# Reading an antibody interface through its substitutions

The starting design is an antibody Fv modelled against a YCII-related domain-containing protein from Hyphomicrobiales.

Target: MPEDAGPRKVNAEYAIEYLQEHPEAGLCCEDRRWWITPNANETDQMVLTIDAAEAERLKDDPRLRLVSGIAHAGRSLWVVRRMT

Starting design: VH: QVQLQESGPGLVKPSETLSLTCTVSGGSFTKDFSFWGWIRQPPGKGLEWIGSIYYDGKAVYNPSLKSRVTISVDTSKNQFSLKMNSMTAADTAVYYCARRDIDLVFVGGYYQEIYRFYWGQGTLVTVSS VL: QSALTQPPSVSGAPGQRVAISCTGSSANSGSVYEIHWYQQLPRTAPKLLIYGDDNRASGVPDRFSGSQSGTSASLVITGLQPEDEADYFCQSDDLISDIWVFGTGTKVTVL

Backbone model:
């Protein structure tokens, strides 16, 4: 995906599969904008975007967990949960 | 090792404004996932969170105190500050600054948070005429 | 601001197990909270014991543990030692709003 073309928009089903296949990635939200970072420690990077309606379903998926606040106030981060 | 030190007056008259500063040393001031806070403890009583701030200046306040509290950060001096207006005798307490650091570490195919909390030694502020 | 409810005191003999409850926390899907626990020795600043419900902070003996059940959390001290006599506070950390709420505090007495 060319960086100049901007991140691809995806649905919740694609996003959860991506996150499970790339456990270093994360789901981010800031100011009602949602994206997937390829690296949860680098939340300014975007590999995919997702509409708010899809993201609301995704953030409640039991395969994800919320990480507490990050350096950018008002930004939330979800990562893949370790399944037992 | 991160160290925090509160500074400011120990005595404040009723209706005046309290100003406290917390100086951070022995570590990076602008660490990602860091959250700096002010907590107070009246003598012999429990802890009350006053508010917190990120290094980018966004603050979150205890709703019961929000109308009279301002927290600010000065990254050039490695400091964050508390101002609390309209002090009364009920505000007499030990005031602590604190810093919560989170390291987000990828181990065994999953992220894990490692929390560290650093507290200053506390400074007693007495509100008396 | 409401405080989380803790018993005012608990006591035990050396070697015994004591538990401290923390009520007012939420585990429902509309609120996401973590519970932290602090020890405060006399005339000192609080010290983190347990974070994220059940993780021990660095240097904390394994006789300290945390758990969450429904709408409450617990700190458990096994093998109680005289040096465990202190005040203990729970604290909720709302992971979305970053609002903190402390518990009312519990004095642990070692008999």
């Amino acid at each position: 995906m060319p960086e100049d073309a901007g991140p691809r928009k995806v649905n919740a089903e694609y996003a959860i599969e991506y996150l499970q296949e790339h456990p270093e990635a994360g789901l981010c939200c800031e100011d009602r904008r949602w994206w997937i970072t390829p690296n949860a420690n680098e939340t300014d990077q975007m590999v995919l975007t997702i509409d708010a309606a899809e993201a609301e379903r995704l953030k409640d998926d039991p395969r994800l967990r919320l990480v507490s606040g990050i350096a950018h106030a008002g930004r939330s981060l979800w990562v893949v949960r370790r399944m037992t | 090792q991160v160290q925090l030190q509160e500074s400011g007056p120990g005595l404040v008259k009723p209706s005046e404004t309290l100003s406290l500063t917390c100086t951070v040393s022995g570590g990076s001031f602008t660490k990602d996932f860091s959250f700096w806070g002010w907590i107070r403890q009246p003598p012999g009583k429990g802890l009350e969170w006053i508010g917190s701030i990120y290094y980018d200046g966004k603050a979150v306040y205890n709703p019961s105190l929000k109308s009279r509290v301002t927290i600010s950060v000065d990254t050039s001096k490695n400091q964050f500050s508390l101002k609390m207006n309209s002090m009364t005798a009920a505000d007499t307490a030990v005031y602590y600054c604190a810093r919560r650091d989170i390291d987000l570490v990828f181990v065994g195919g999953y992220y894990q948070e490692i929390y560290r909390f650093y507290w200053g030694q506390g400074t007693l502020v007495t509100v008396s005429s | 601001q409401s405080a989380l409810t803790q018993p005012p005191s608990v006591s035990g003999a050396p070697g015994q197990r004591v538990a401290i409850s923390c009520t007012g926390s939420s585990a429902n899907s509309g609120s996401v909270y973590e519970i932290h626990w602090y020890q405060q020795l006399p005339r000192t600043a609080p010290k983190l014991l347990i974070y994220g419900d059940d993780n021990r902070a660095s240097g904390v003996p394994d006789r300290f543990s945390g758990s969450q059940s429904g709408t409450s959390a617990s700190l458990v001290i096994t093998g109680l030692q005289p040096e465990d006599e202190a005040d203990y506070f729970c604290q909720s950390d709302d992971l979305i709003s970053d609002i903190w709420v402390f518990g009312t505090g519990t004095k642990v007495t070692v008999l």

Binder residues carry H: (heavy chain) or L: (light chain), and target residues have no prefix. Numbering is sequential along each chain, not an antibody scheme.

CDR-H3 reaches across P23, E24, A40, R65 and V79 through R82. CDR-H1 and CDR-H2 meet the loop from I70 to A73, while the light chain touches L66 and S68. All structures, and all verdicts on whether binding rises, falls or holds, are computed rather than measured. Each design is made from and compared with the best so far, called the reference.

## Design 1

Q: H:F33 rests on I70, H:I102 grazes S68, H:L104 contacts A40 and N41, and H:F106 covers P23 and E24. Do H:F33N, H:I102K, H:L104M and H:F106Y make a better binder?

A: No, it is predicted to be poorer. H:K102 hydrogen-bonds to S68, but H:Y115 stops doing so, and H:N33 leaves I70. Lost hydrophobic packing may contribute.

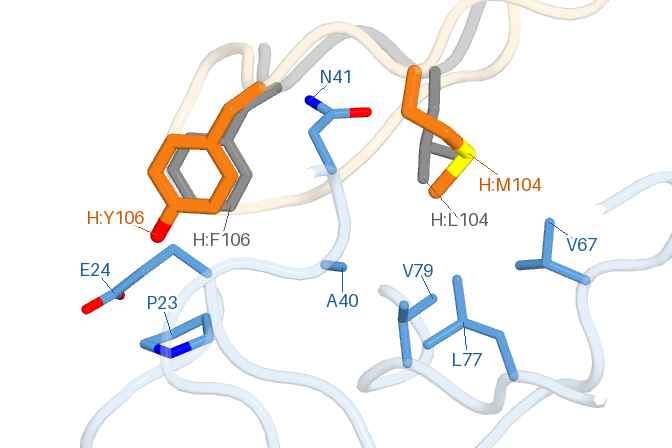
H:L104M and H:F106Y near P23, E24 and N41, with old side chains gray, new ones orange and target residues blue. These views use one predicted model apiece and draw its polar contacts as dashes; the text goes by what most predictions agree on, which may be fewer bonds.

## Design 2

Q: H:F33 touches I70, H:F35 has no steady partner, H:Y110 lies along V80 through R82, and H:Y111 hydrogen-bonds to E24, N39, A40 and R65. Should H:F33Y, H:F35K, H:Y110R and H:Y111D enhance or reduce affinity?

A: They are expected to reduce it greatly. H:D111 forms a salt bridge with R65, but the pose shifts. The charge pair apparently cannot replace the tyrosines' broad contacts.

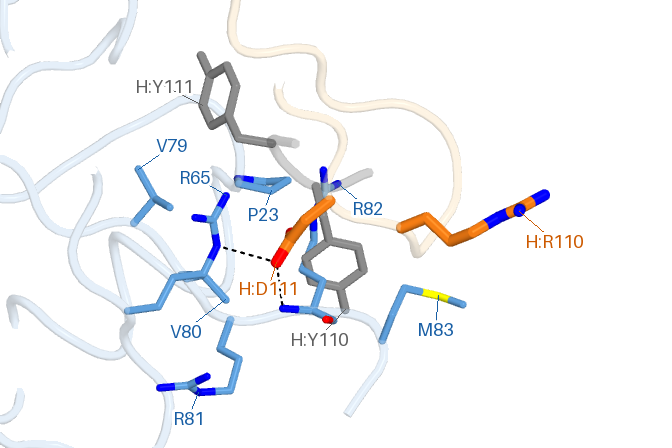
H:Y111D and H:Y110R near R65 and R82.

## Design 3

Q: H:R100 and H:I102 skim G69 and S68, H:Y110 lines V80 through R82, and H:E113 meets R65 and V67. What is expected of H:R100L, H:I102Y, H:Y110R and H:E113D?

A: Probably diminished binding. H:Y102 gains packing and H:D113 keeps the R65 salt bridge, but the pose moves and H:R110 retains only R82. Placing arginine beside arginines may be unfavorable.

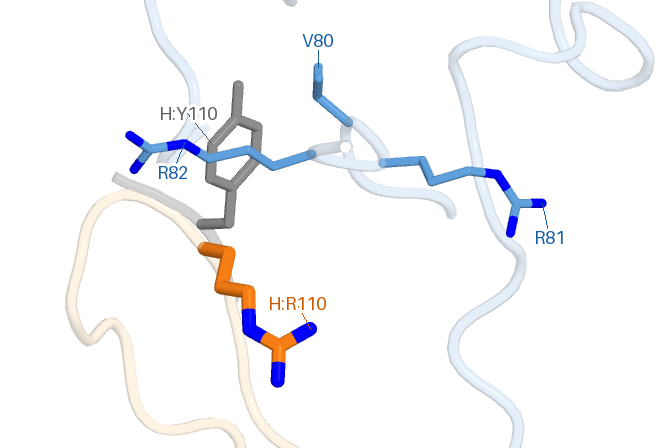
H:Y110R beside V80, R81 and R82.

## Design 4

Q: H:Y54 contacts I70, A71 and A73, H:G109 grazes P23, H:Y111 sits against E24, A40 and V79, and L:L95 meets L66 and S68. Do H:Y54H, H:G109I, H:Y111N and L:L95Y make a better binder?

A: No, it is predicted to be far poorer. No reliable pose emerges, so contacts cannot explain why.

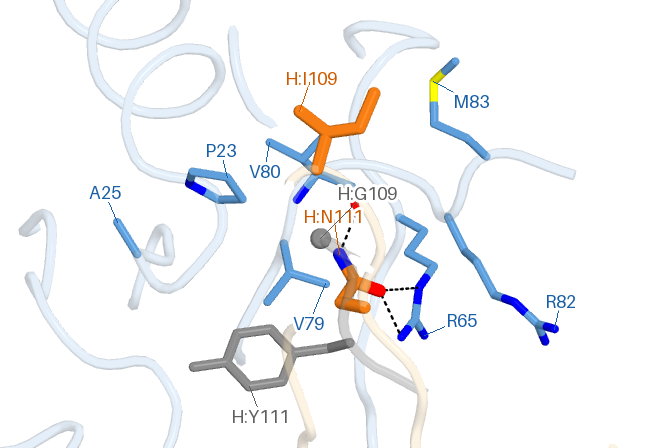
H:Y111N and H:G109I with P23, R65 and V79.

## Design 5

Q: H:D56 brushes A71 through A73, H:L104 contacts A40 and N41, H:Q112 grazes R65, and H:E113 pairs with that arginine. Should H:D56V, H:L104F, H:Q112E and H:E113Y enhance or reduce affinity?

A: A large reduction is expected. The binder's placement is uncertain, though removing the acid that pairs with R65 is one plausible cost.

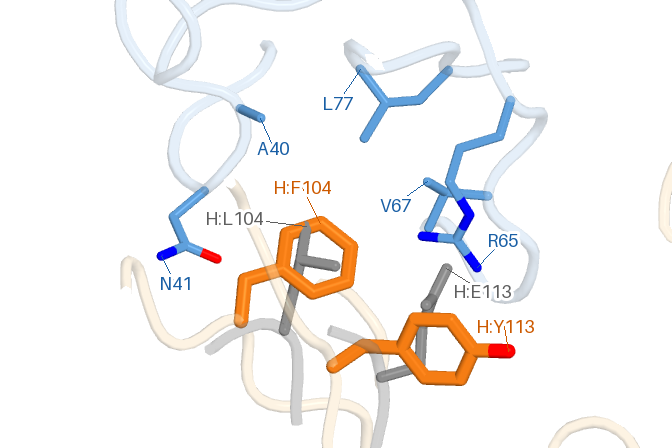
H:L104F and H:E113Y with A40, N41 and R65.

## Design 6

Q: H:F33 leans on I70, and H:I102 only just reaches S68. What is the expected outcome of H:F33Y and H:I102F?

A: Probably unchanged binding. H:Y33 keeps I70 and H:F102 settles against G69 and I70, while H:K58 leaves A73. Gains and losses may cancel, and the reference stays.

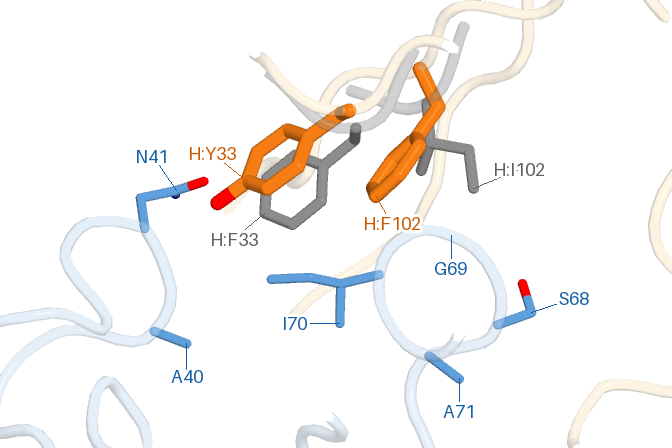
H:F33Y and H:I102F near G69 and I70.

## Design 7

Q: H:F33, H:Y54 and H:K58 line the loop from I70 to A73, and H:F106 covers P23 and E24. Do H:F33L, H:Y54N, H:K58I and H:F106R make a better binder?

A: No, the two are predicted to be on par. H:L33 and H:I58 preserve their contacts, while H:N54 loses most of its own. A salt bridge from H:R106 to E24 may help compensate.

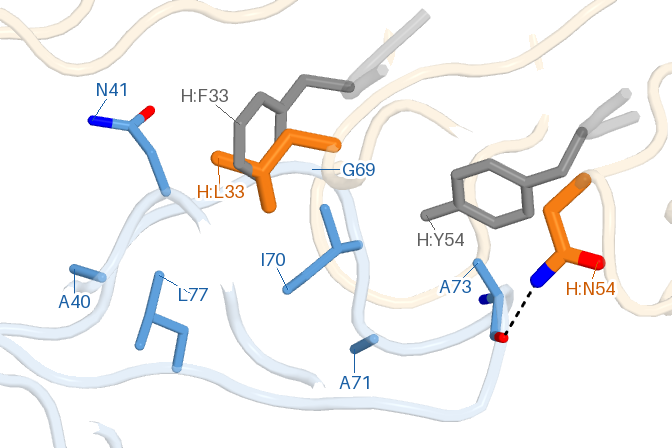
H:Y54N and H:F33L near I70, A71 and A73.

## Design 8

Q: H:D32 grazes A71, H:K58 touches A73, and H:L104 and H:Y111 both lie against A40. Should H:D32E, H:K58G, H:L104N and H:Y111H enhance or reduce affinity?

A: They are expected to reduce it sharply, with no trustworthy pose. The more polar replacements may suit the surface around A40 poorly.

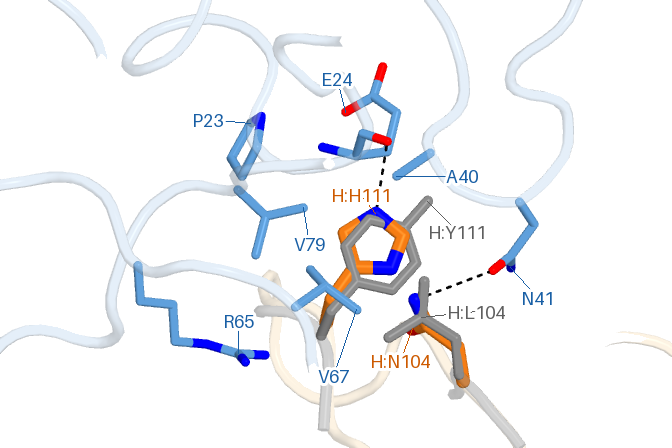
H:Y111H and H:L104N with E24, A40 and N41.

## Design 9

Q: H:F33 contacts I70, H:L104 and H:Y111 share A40, and H:Y115 hydrogen-bonds to S68. What is expected of H:F33Y, H:L104A, H:Y111L and H:Y115G?

A: Probably much weaker binding. The pose is unresolved, but the smaller side chains presumably sacrifice both packing and hydroxyl hydrogen bonds.

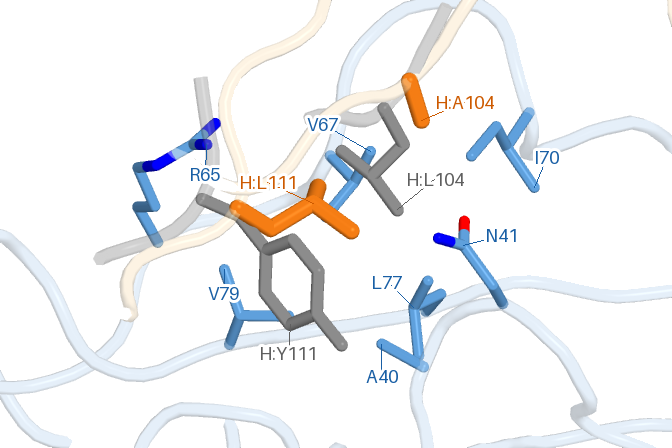
H:Y111L and H:L104A with A40, N41 and V79.

## Design 10

Q: H:Y54 touches I70, A71 and A73, H:L104 and H:Y111 meet A40, and H:E113 pairs with R65. Do H:Y54W, H:L104H, H:Y111R and H:E113V make a better binder?

A: No, the prediction is far poorer, without a dependable pose. Adding positive charge while removing an acid near R65 could be costly.

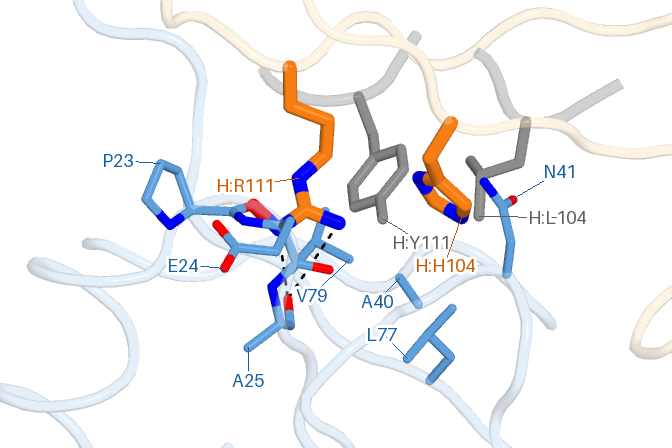
H:Y111R and H:L104H with E24, A40 and V79.

## Design 11

Q: H:K58 touches A73, and H:Y110 spans V80 through R82. Should H:K58G and H:Y110H enhance or reduce affinity?

A: They are expected to do neither. H:G58 loses contact and H:H110 keeps only R82, suggesting that the lost packing is dispensable or offset by new hydrogen bonds elsewhere. The starting design remains the reference.

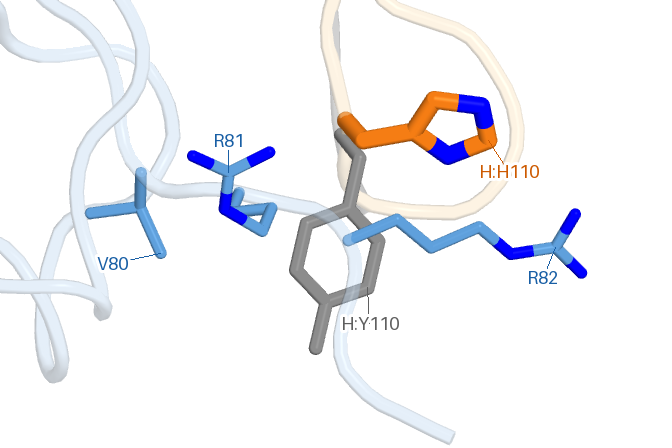
H:Y110H beside V80, R81 and R82.

## Design 12

Q: H:D32 makes glancing contact with A71, and H:Y110 lies along V80 through R82. What is expected of H:D32Q and H:Y110H?

A: Probably improved binding, and both substitutions enter the reference. H:Q32 hydrogen-bonds to T43 and the N41 backbone, while H:H110 rests on R82. A neutral amide may suit the neighborhood of acidic E42 and D44, although H:D32Q is not tested alone.

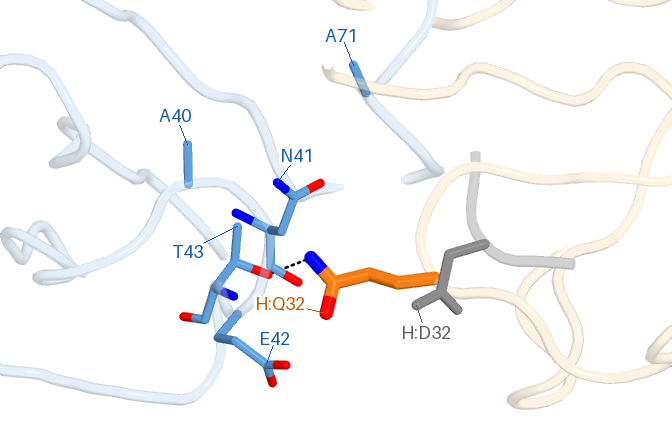
H:D32Q near N41, E42 and T43.

## Design 13

Q: H:L104 contacts A40 and N41, while H:Y111 touches A40 and V79 and hydrogen-bonds to E24 and R65. Do H:L104S and H:Y111E make a better binder?

A: No, it is predicted to be far poorer and cannot be placed reliably. At least one of these side chains seems important, probably for covering nonpolar surface.

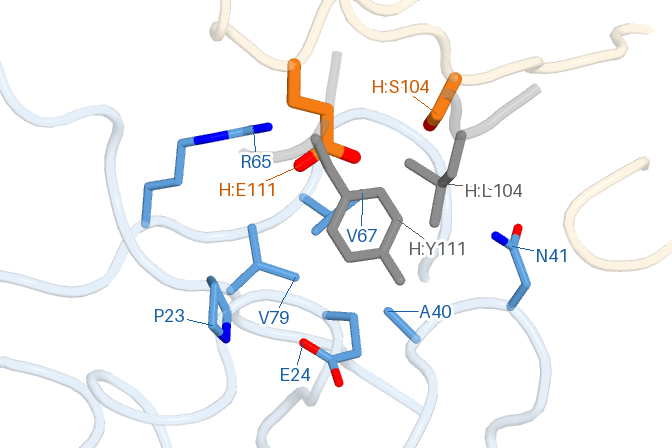
H:Y111E and H:L104S laid onto the earlier pose, near E24, A40 and V79.

## Design 14

Q: H:F33 meets I70, H:F35 lacks a steady contact, H:R100 hydrogen-bonds to the G69 backbone, and H:F106 covers P23 and E24. Should H:F33L, H:F35S, H:R100L and H:F106L enhance or reduce affinity?

A: They are expected to enhance it, and all are carried forward. H:L33 adds N41, H:L106 keeps its partners, and H:L100 releases G69. H:Q32 trades its N41 bond for bonds to E42 and the D44 backbone. Smaller side chains may let CDR-H1 settle more closely.

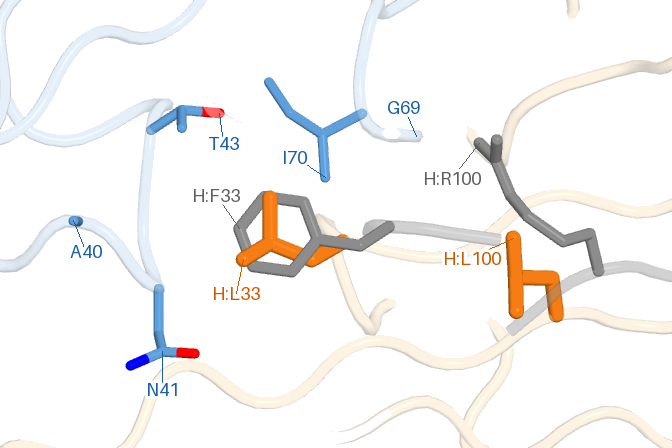
H:F33L and H:R100L near N41, G69 and I70.

## Design 15

Q: H:V60 touches A73, H:Q112 grazes R65, H:E113 meets R65 and V67, and H:F117 has no steady partner. What is expected of H:V60S, H:Q112E, H:E113D and H:F117D?

A: Probably improved binding, so this becomes the reference. Of the new residues, only H:D113 steadily contacts the target, preserving the R65 salt bridge. Elsewhere, H:S34 gains a backbone-to-backbone hydrogen bond with A71, H:S35 meets A71, and H:L33 reaches H72. The benefit may therefore be indirect.

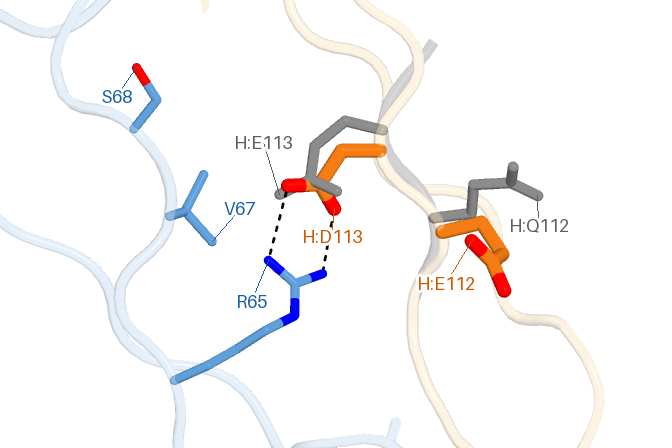
H:E113D and H:Q112E near R65 and V67.

## Design 16

Q: H:Q32 bonds to E42, T43 and D44, H:H110 touches R82, H:E112 has no steady partner, and L:E34 bonds to S68 and G69. Do H:Q32D, H:H110G, H:E112Q and L:E34Y make a better binder?

A: No, it is predicted to be poorer. H:D32 keeps T43 but brings negative charge close to E42 and D44, and L:Y34 touches S68 without hydrogen bonding. Repulsion and lost bonds may both contribute.

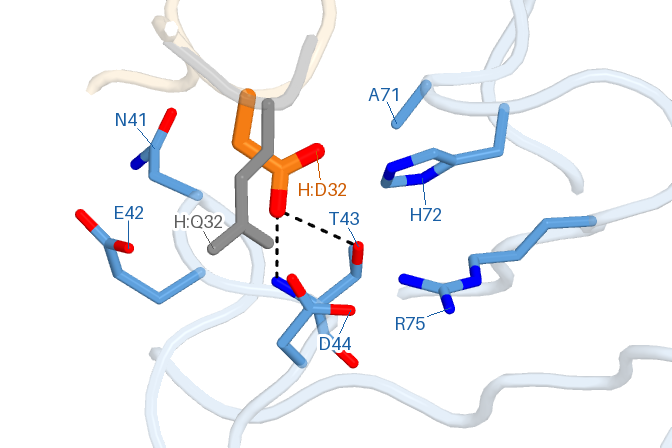
H:Q32D near E42, T43 and D44.

## Design 17

Q: H:L33 contacts H72 and L77, H:Y115 lies on S68 and I70, L:L95 touches G69, and L:W100 skims I70. Should H:L33I, H:Y115H, L:L95R and L:W100F enhance or reduce affinity?

A: They are expected to reduce it greatly. H:I33 moves to N41, H:H115 keeps its S68 backbone bond but loses packing, and L:R95 meets L66 and I70. The bond between H:S34 and A71 also disappears, suggesting a poorer fit around this loop.

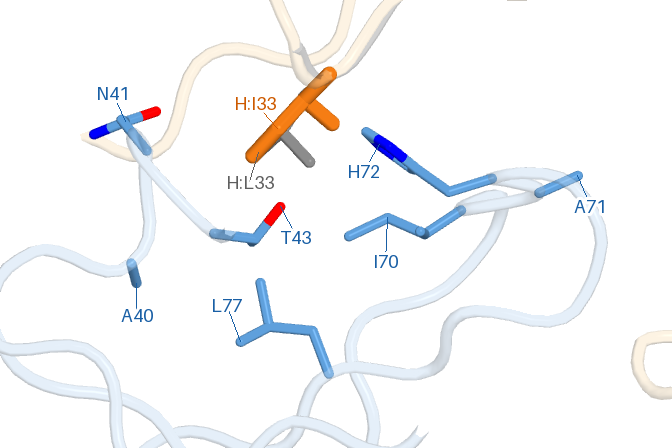
H:L33I near N41, H72 and L77.

## What the predictions favor

Design 15 is the best overall, predicted to bind far better than the start, with a confidently modelled interface. It combines the substitutions of designs 12, 14 and 15.

Final design: VH: QVQLQESGPGLVKPSETLSLTCTVSGGSFTKQLSSWGWIRQPPGKGLEWIGSIYYDGKASYNPSLKSRVTISVDTSKNQFSLKMNSMTAADTAVYYCARLDIDLVLVGGHYEDIYRDYWGQGTLVTVSS VL: QSALTQPPSVSGAPGQRVAISCTGSSANSGSVYEIHWYQQLPRTAPKLLIYGDDNRASGVPDRFSGSQSGTSASLVITGLQPEDEADYFCQSDDLISDIWVFGTGTKVTVL

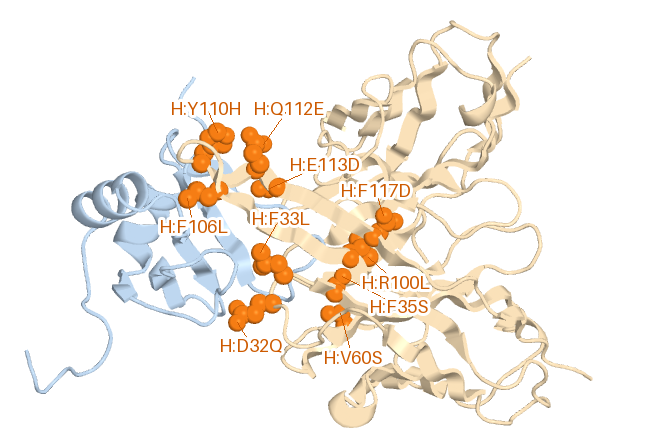
The final complex, with the target pale blue, the binder pale orange and side chains that differ from the start as orange spheres.

In CDR-H3, the predictions favor keeping H:Y111, which combines aromatic packing against E24, A40 and V79 with a bond to the E24 backbone, and hydrophobic H:L104 against A40, N41 and V67. Every design replacing either fares worse, although neither is changed alone. They also favor an acid at H:113 facing R65. H:106 accepts varied side chains, and H:110 tolerates histidine.

In CDR-H1, they favor neutral, hydrogen-bonding H:Q32 beside E42 through D44, leucine at H:33 against H72 and L77, and small serines beside A71. H:Y115 and L:E34 supply packing and hydrogen bonds along S68 through I70.

The patterns to avoid, each inferred from combined substitutions, are negative charge beside E42 and D44, arginine facing R82, and stripping away the packing around A40 or I70.